Shaping a minibinder for integration host factor

A phenylalanine on one helix of our target sits where both helices of the binder reach it. That target is integration host factor, a bacterial protein that bends DNA, and the binder is a 63-residue miniprotein.

The target's sequence is MNKIEFAKRIATRLSISQREALTFIGTYENILADALIDEGMMVSQGFGTFTLWSQSERPGRNPKTGIPVTIPSRNSVKFKPGKGLLEYLNSKGKRKD

The starting binder is SKRKLSKRTRRRLLARLAKAQAFIQQNAGGDGDDDDLIIMFLRHMVDVILKYLKKLEEEEEES

Predicted structure:
């Protein structure tokens, strides 16, 4: 399921346009990103925890030449699923034909 | 801080949150299909946005 398909499902459920659903999702994405940058994490009870994983600028080497280079700082994110999400996923594994 | 939402954008966001919360509340007993996962993720998105708005309110009050 991609973002467009997800937006269609949200739009149907909330009785809003697909454009409005895309805006809602985009707002969520921006807020999540800002929370990670500002606070280092975002906890969503029942769903999971997003944690900013920051790596500082550090010395390194070009793997092909061995010449010293500076590895720039970079950010990534880790997600740890919460109990509610895991229980949902495991209960659905026994489900309906 | 520097990424504050405009008052108009905030108001529109609150309206969308209200629709999402009403849907979640009306469908709390829905079982056995993709709607459960969509409801769970919608609840997650609402939670994230509500926490952000609460934080903005605290910054505005100062007291």

The phenylalanine is target Phe24. The binder's first helix covers it and nearby Leu14, while the second runs along target Phe6, Tyr28, Ile31 and Phe47, with salt bridges toward either end. Each candidate makes one or more swaps in the working design, the best binder so far. All structures here are computer predictions, and all outcomes are calculated from their interfaces rather than measured.

We begin with Val48Ile, in the second helix, where valine rests against target Tyr28, Ile31 and Met42. The candidate is an equally good predicted binder, and valine stays. Isoleucine meets the same residues, so its extra carbon seems to fit without adding anything.

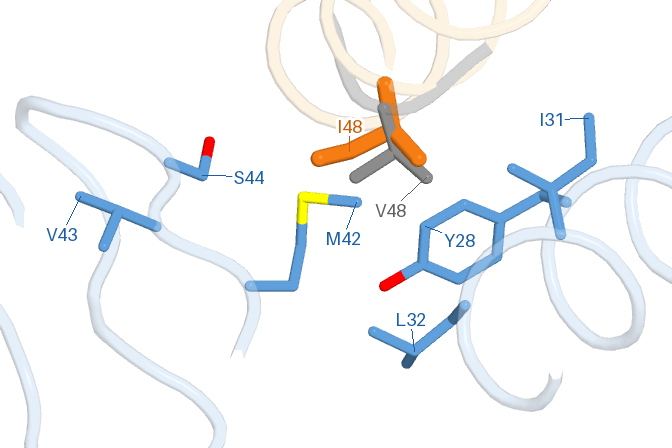
Val48Ile, with the old side chain gray, the new one orange, and target residues including Tyr28, Ile31 and Met42 blue. The close-ups each come from a single predicted structure, whose polar contacts are dashed; a bond that most other predictions lack is treated as absent in the text.

Met40Phe and Tyr52Leu come together in the same helix. The methionine touches target Phe47, Leu85 and Tyr88, and the tyrosine covers target Ile31. The pair makes a poorer predicted binder and is dropped. The model cannot place this candidate reliably, so there are no contacts to tell us which swap is responsible.

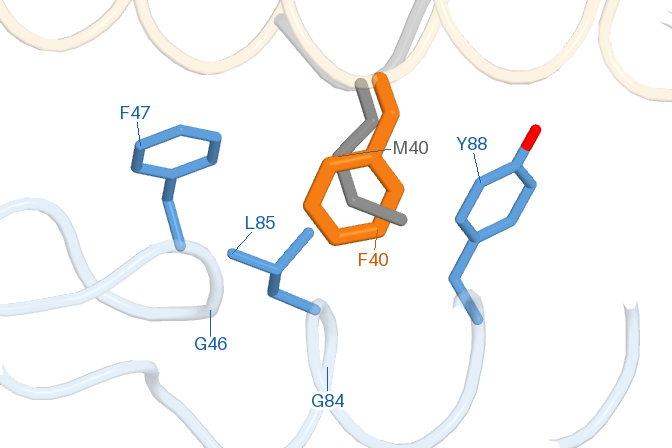
Met40Phe beside target Phe47, Leu85 and Tyr88.

Arg3Tyr lies in the binder's opening loop, where arginine only grazes target Asp34. This is a better predicted binder, and Tyr3 joins the working design. The tyrosine lies against target Asn30, Ile31 and Asp34. A flat ring probably covers this helix surface more steadily than a long, flexible arginine.

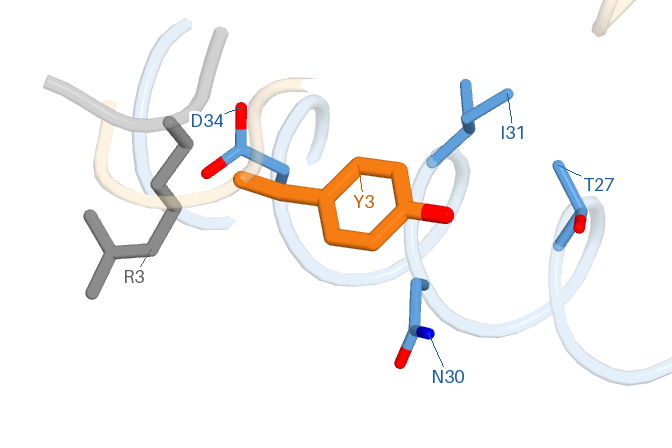
Arg3Tyr near target Asn30, Ile31 and Asp34.

Now take Phe23Glu, Asp36Val, Leu42Phe and Ile49Phe. Binder Phe23 leans on target Arg13 and Leu14, and binder Asp36 touches Tyr88 and pairs with Lys92. The leucine meets target Leu14 and Phe24, the isoleucine Phe24, Tyr28 and Ile31. We get a far poorer predicted binder and keep none of it. No trustworthy arrangement emerges, so crowding of Phe24 by the added rings is only a guess.

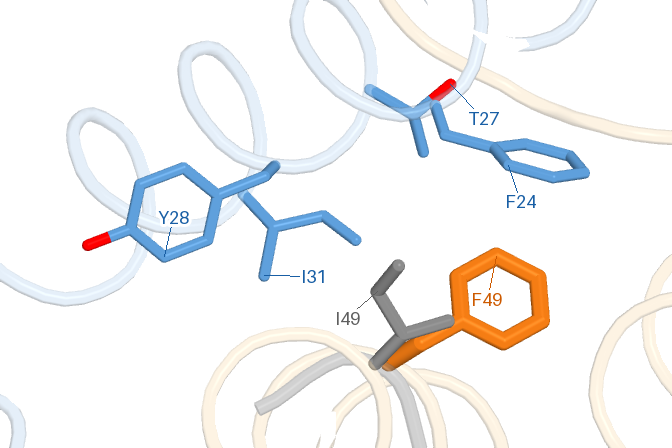
Ile49Phe among target Phe24, Thr27, Tyr28 and Ile31.

Leu5Val is paired with Phe23Glu. The loop leucine brushes target Thr27, while the first-helix phenylalanine covers target Arg13 and Leu14. The result, a poorer predicted binder, is set aside. Valine finds no lasting contact, and glutamate keeps Leu14 but forms no salt bridge with Arg13. Losing the ring's nonpolar surface is a plausible cause, though neither swap is tested alone.

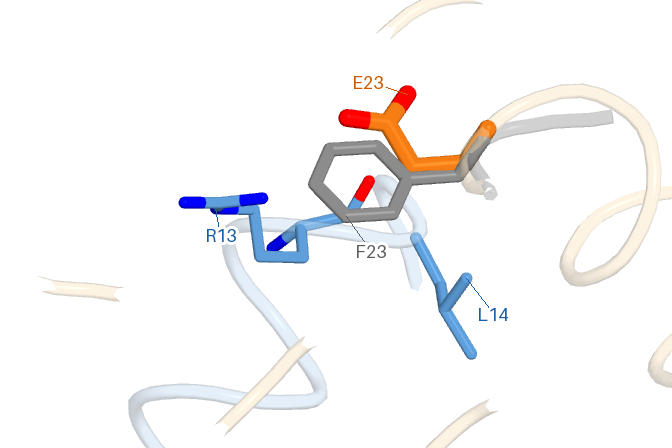
Phe23Glu next to target Arg13 and Leu14.

Phe41Ala, Leu42Ser, Met45Leu and Tyr52Gly all fall along the second helix. Between them, the original residues touch target Phe6, Leu14, Phe24, Tyr28, Ile31 and Phe47. This candidate is a far poorer predicted binder, so the working design stands. On the target, the alanine now reaches only Phe6, the serine Leu14 and the leucine Tyr28, while glycine hardly meets Ile31. Together they probably leave the hydrophobic face underfilled.

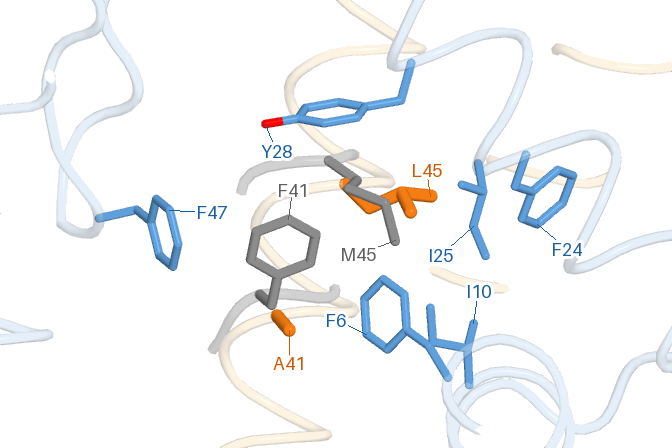
Met45Leu and Phe41Ala with target Phe6, Phe24, Tyr28 and Phe47.

Consider Leu37Pro, Leu42Val, Met45His and Tyr52Ile. In that order, the old side chains contact target Tyr88; Leu14 and Phe24; Phe6, Phe24 and Tyr28; and Ile31. The combination is a much poorer predicted binder and is discarded. Its placement is too uncertain to read contacts from. Proline might disturb the helix, or polar histidine might suit the aromatic patch badly.

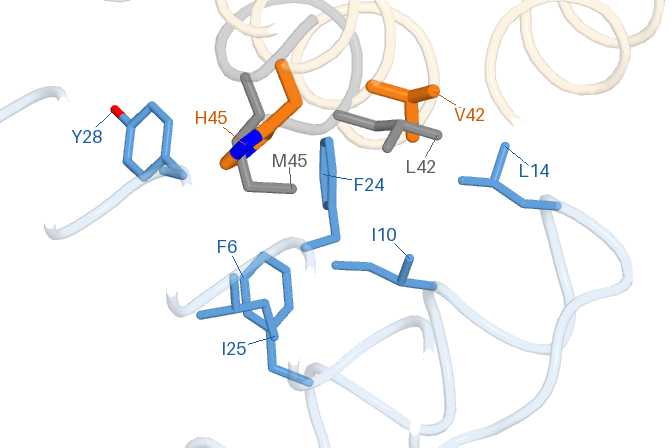
Met45His and Leu42Val with target Phe6, Leu14, Phe24 and Tyr28.

Leu37Lys comes with Met40Phe. Both old residues touch target Tyr88, and the methionine also reaches Phe47 and Leu85. As a predicted binder this one is about level, and neither swap is kept. Lysine still lies against Tyr88, presumably through its carbon chain, and phenylalanine adds target Gly84 to methionine's partners. A ring seems tolerable here, which casts suspicion on Tyr52Leu in the earlier pair.

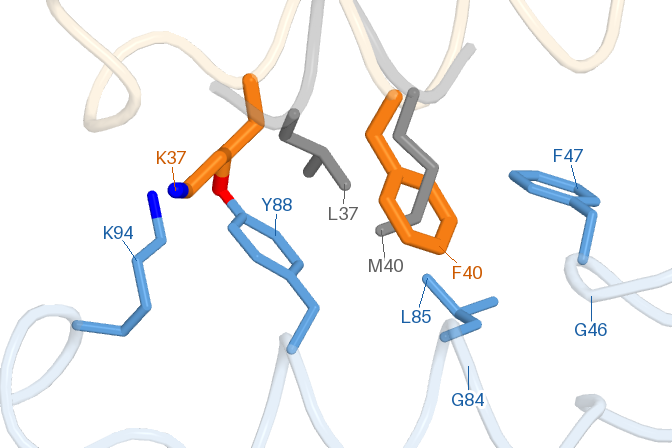
Met40Phe and Leu37Lys near target Phe47, Gly84, Leu85 and Tyr88.

Met45Leu now appears alone, replacing a side chain set among target Phe6, Phe24 and Tyr28. It gives a poorer predicted binder, so methionine remains. Leucine holds Phe24 and Tyr28 but loses Phe6. Both residues are hydrophobic, so the likely difference is shape: an unbranched methionine can thread farther between aromatic rings.

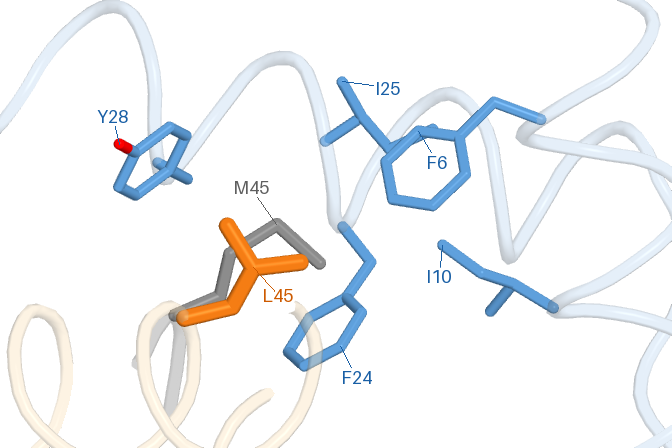
Met45Leu amid target Phe6, Phe24 and Tyr28.

Asp36Gln sits early in the second helix, where aspartate touches target Tyr88 and forms a salt bridge with Lys92. The candidate is a better predicted binder and becomes the working design. Glutamine keeps Tyr88 and gives up the bridge, so the contacts do not explain the gain. Perhaps a neutral residue eases repulsion in this aspartate-rich stretch of the binder, and glutamine also suits a helix well.

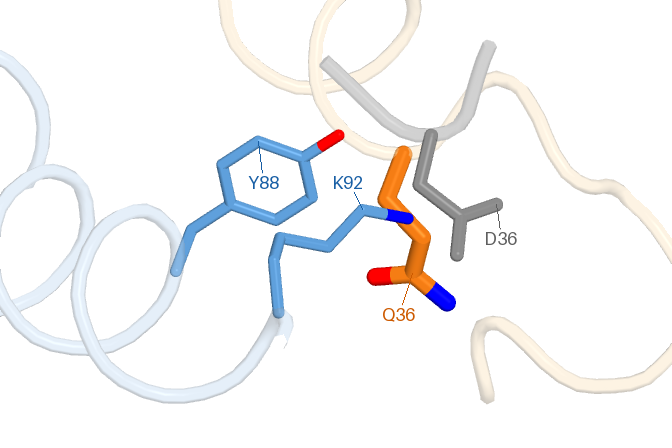
Asp36Gln beside target Tyr88 and Lys92.

Toward that helix's other end, Lys55Met replaces a lysine paired with target Glu39. Here we have a poorer predicted binder, and lysine is retained. Methionine still touches Glu39 but cannot complement its charge, which probably accounts for the drop. Binder Met45 also loses touch with target Ile25.

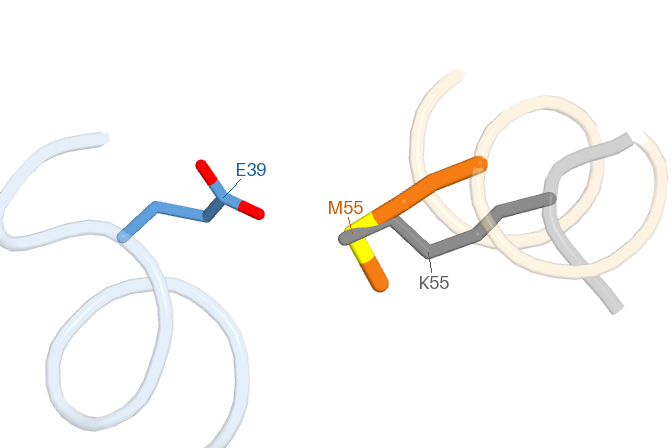
Lys55Met opposite target Glu39.

Arg16Thr and Phe41Met change one residue in each helix. The arginine bridges to target Glu20 and rests on Phe24, and the phenylalanine meets target Phe6, Tyr28 and Phe47. Together they yield a better predicted binder, and both carry forward. Threonine keeps only Phe24, methionine keeps Phe6 and Phe47, and binder Ile38 gains target Arg13. Several contacts vanish, so the cause is unclear, although a flexible methionine may let the helix settle more comfortably.

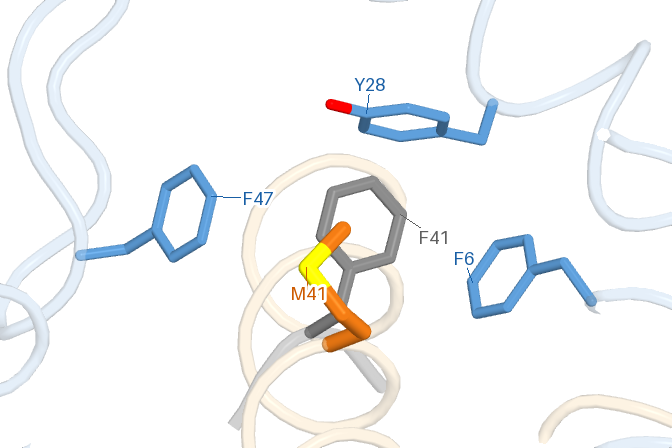
Phe41Met with target Phe6, Tyr28 and Phe47.

Next come Leu17Ala, Asp33Ser, Leu37Phe and His44Pro. The leucines touch target Phe24 and Tyr88 respectively, and the aspartate pairs with target Arg13. The histidine hydrogen-bonds to target Tyr28 and Ser44 and lies against Phe47 and Phe50. This is a better predicted binder, and all four enter the working design.

The new phenylalanine spans target Met1, Phe6 and Tyr88. Alanine retains Phe24, serine skims Tyr88 and Lys92, and proline touches only Phe47. Elsewhere, binder Tyr3 gains a hydrogen bond to target Asn30 and binder Asp34 a salt bridge to target Arg9, while binder Lys51 loses its bond to the target backbone. The ring's wider reach may outweigh the losses, but no swap is isolated, and proline ordinarily strains a helix.

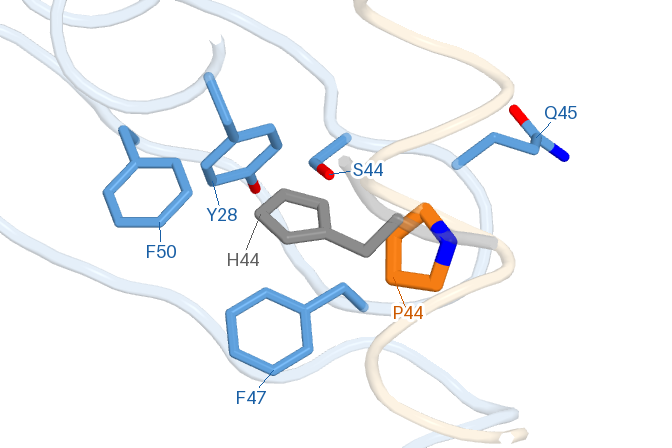
His44Pro near target Tyr28, Ser44, Phe47 and Phe50.

Another set is Lys19Glu, Asp34Glu, Phe37Ile and Leu42Val. On the target, the lysine touches Ile16, the aspartate pairs with Arg9 and Arg13, the phenylalanine spans Met1, Phe6 and Tyr88, and the leucine meets Ile10 and Leu14. A poorer predicted binder results, and we leave it behind. Binder Glu19 still touches Ile16, but Glu34 keeps only Arg9, Ile37 only Tyr88 and Val42 only Ile10. Thinner hydrophobic coverage and the lost bridge may both contribute.

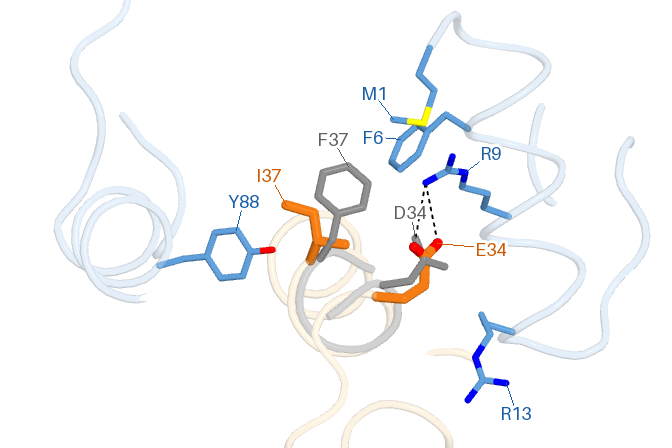
Phe37Ile and Asp34Glu with target Met1, Phe6, Arg9, Arg13 and Tyr88.

Lys19Arg alters just the first-helix lysine lying on target Ile16. It makes neither a better nor a poorer predicted binder, so lysine stays. Arginine hydrogen-bonds to the backbone of target Leu14 and Ser15. Such bonds may do little more than replace those to water.

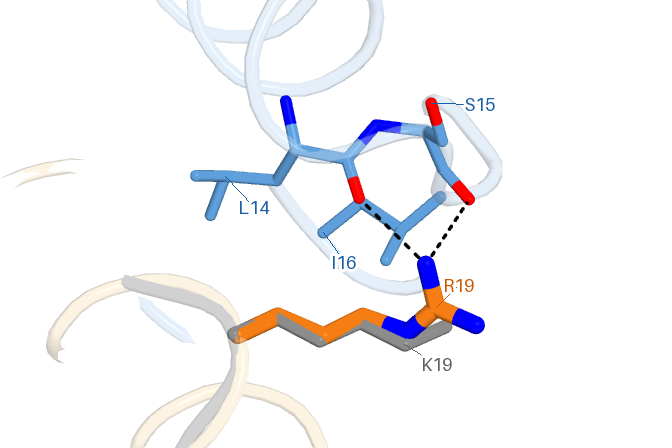
Lys19Arg alongside target Leu14, Ser15 and Ile16.

Lys19Trp puts a large aromatic group at that same contact with target Ile16. We see a comparable predicted binder and make no change. Tryptophan touches Ile16 and finds no new partner, suggesting that this position cares little about side-chain type.

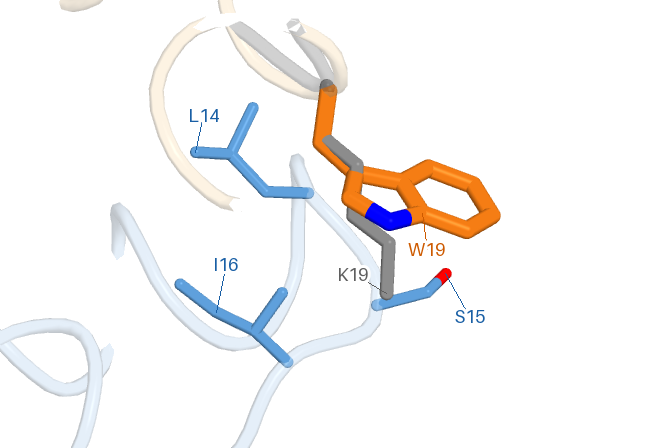
Lys19Trp alongside target Leu14, Ser15 and Ile16.

Tyr3Trp, Leu13Lys, Ser33Val and Asp35Asn arrive together. The tyrosine lies on target Asn30, Ile31 and Asp34, with hydrogen bonds, and the leucine covers target Phe24 and Thr27. The serine skims target Tyr88 and Lys92, and the aspartate pairs with target Arg13. The candidate is a far poorer predicted binder and is not adopted. Tryptophan has no stable contact, lysine bonds to Thr27 but leaves Phe24, valine grazes Tyr88, and asparagine reduces the salt bridge to a hydrogen bond. Releasing the loop and uncovering Phe24 are plausible causes.

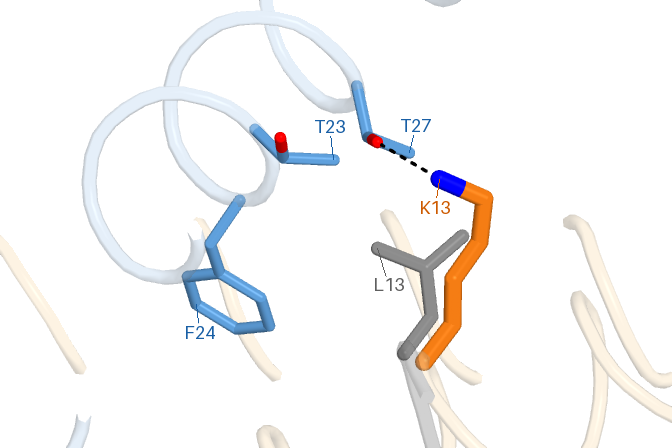
Leu13Lys near target Thr23, Phe24 and Thr27.

Val46Leu lengthens a second-helix residue resting on target Phe24. It is about as good a predicted binder, and valine is kept. Leucine only brushes Phe24, and the first helix loses contacts with target Glu20, Phe24 and Leu14. Why these losses cost so little is not evident.

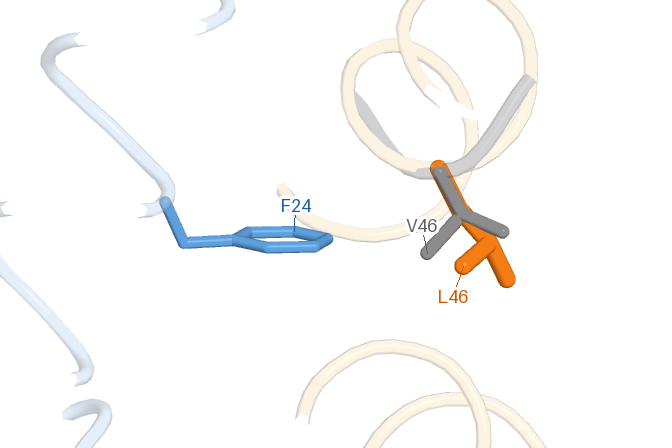
Val46Leu beside target Phe24.

The best design overall therefore carries Arg3Tyr, Arg16Thr, Leu17Ala, Asp33Ser, Asp36Gln, Leu37Phe, Phe41Met and His44Pro. It is a far better predicted binder than the start, and its interface is modelled with confidence.

Its sequence is SKYKLSKRTRRRLLATAAKAQAFIQQNAGGDGSDDQFIIMMLRPMVDVILKYLKKLEEEEEES

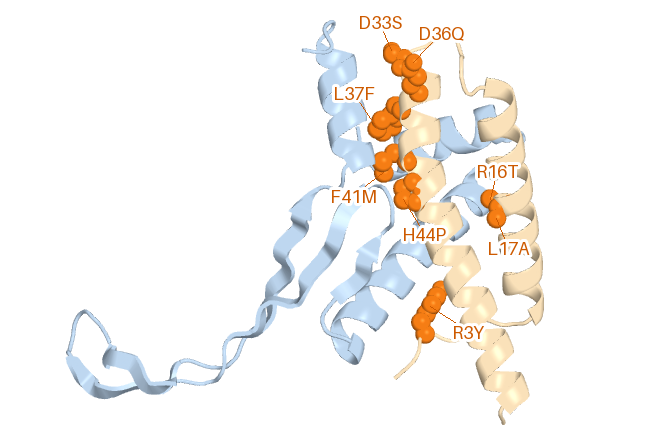
The whole final complex, with the target pale blue, the binder pale orange and side chains that differ from the start as orange spheres.

So what does this target want? The predictions favor a hydrophobic face fitted to its Phe6, Phe24, Tyr28, Ile31 and Phe47. Binder Met40, Met41, Met45, Val48, Ile49 and Tyr52 supply much of that face, with Leu13 helping over Phe24, and Phe23 and Leu42 covering target Leu14. Single swaps support methionine over leucine at binder position 45, tyrosine at 3, glutamine over aspartate at 36, and a positive charge at 55. Phenylalanine at 37, and aspartates at 34 and 35 facing the target's arginines, have support only from combined swaps. Positions 19, 46 and 48 tolerate the single swaps tried.

The predictions disfavor shortening binder Met45, removing the charge opposite target Glu39, and stripping several hydrophobic side chains at once. Every candidate that replaces binder Phe23, Leu42 or Tyr52 is also a poorer predicted binder, though always with other swaps present. Above all, they favor side chains whose reach and shape match the surface, since an extra hydrogen bond or salt bridge does not by itself promise better predicted binding.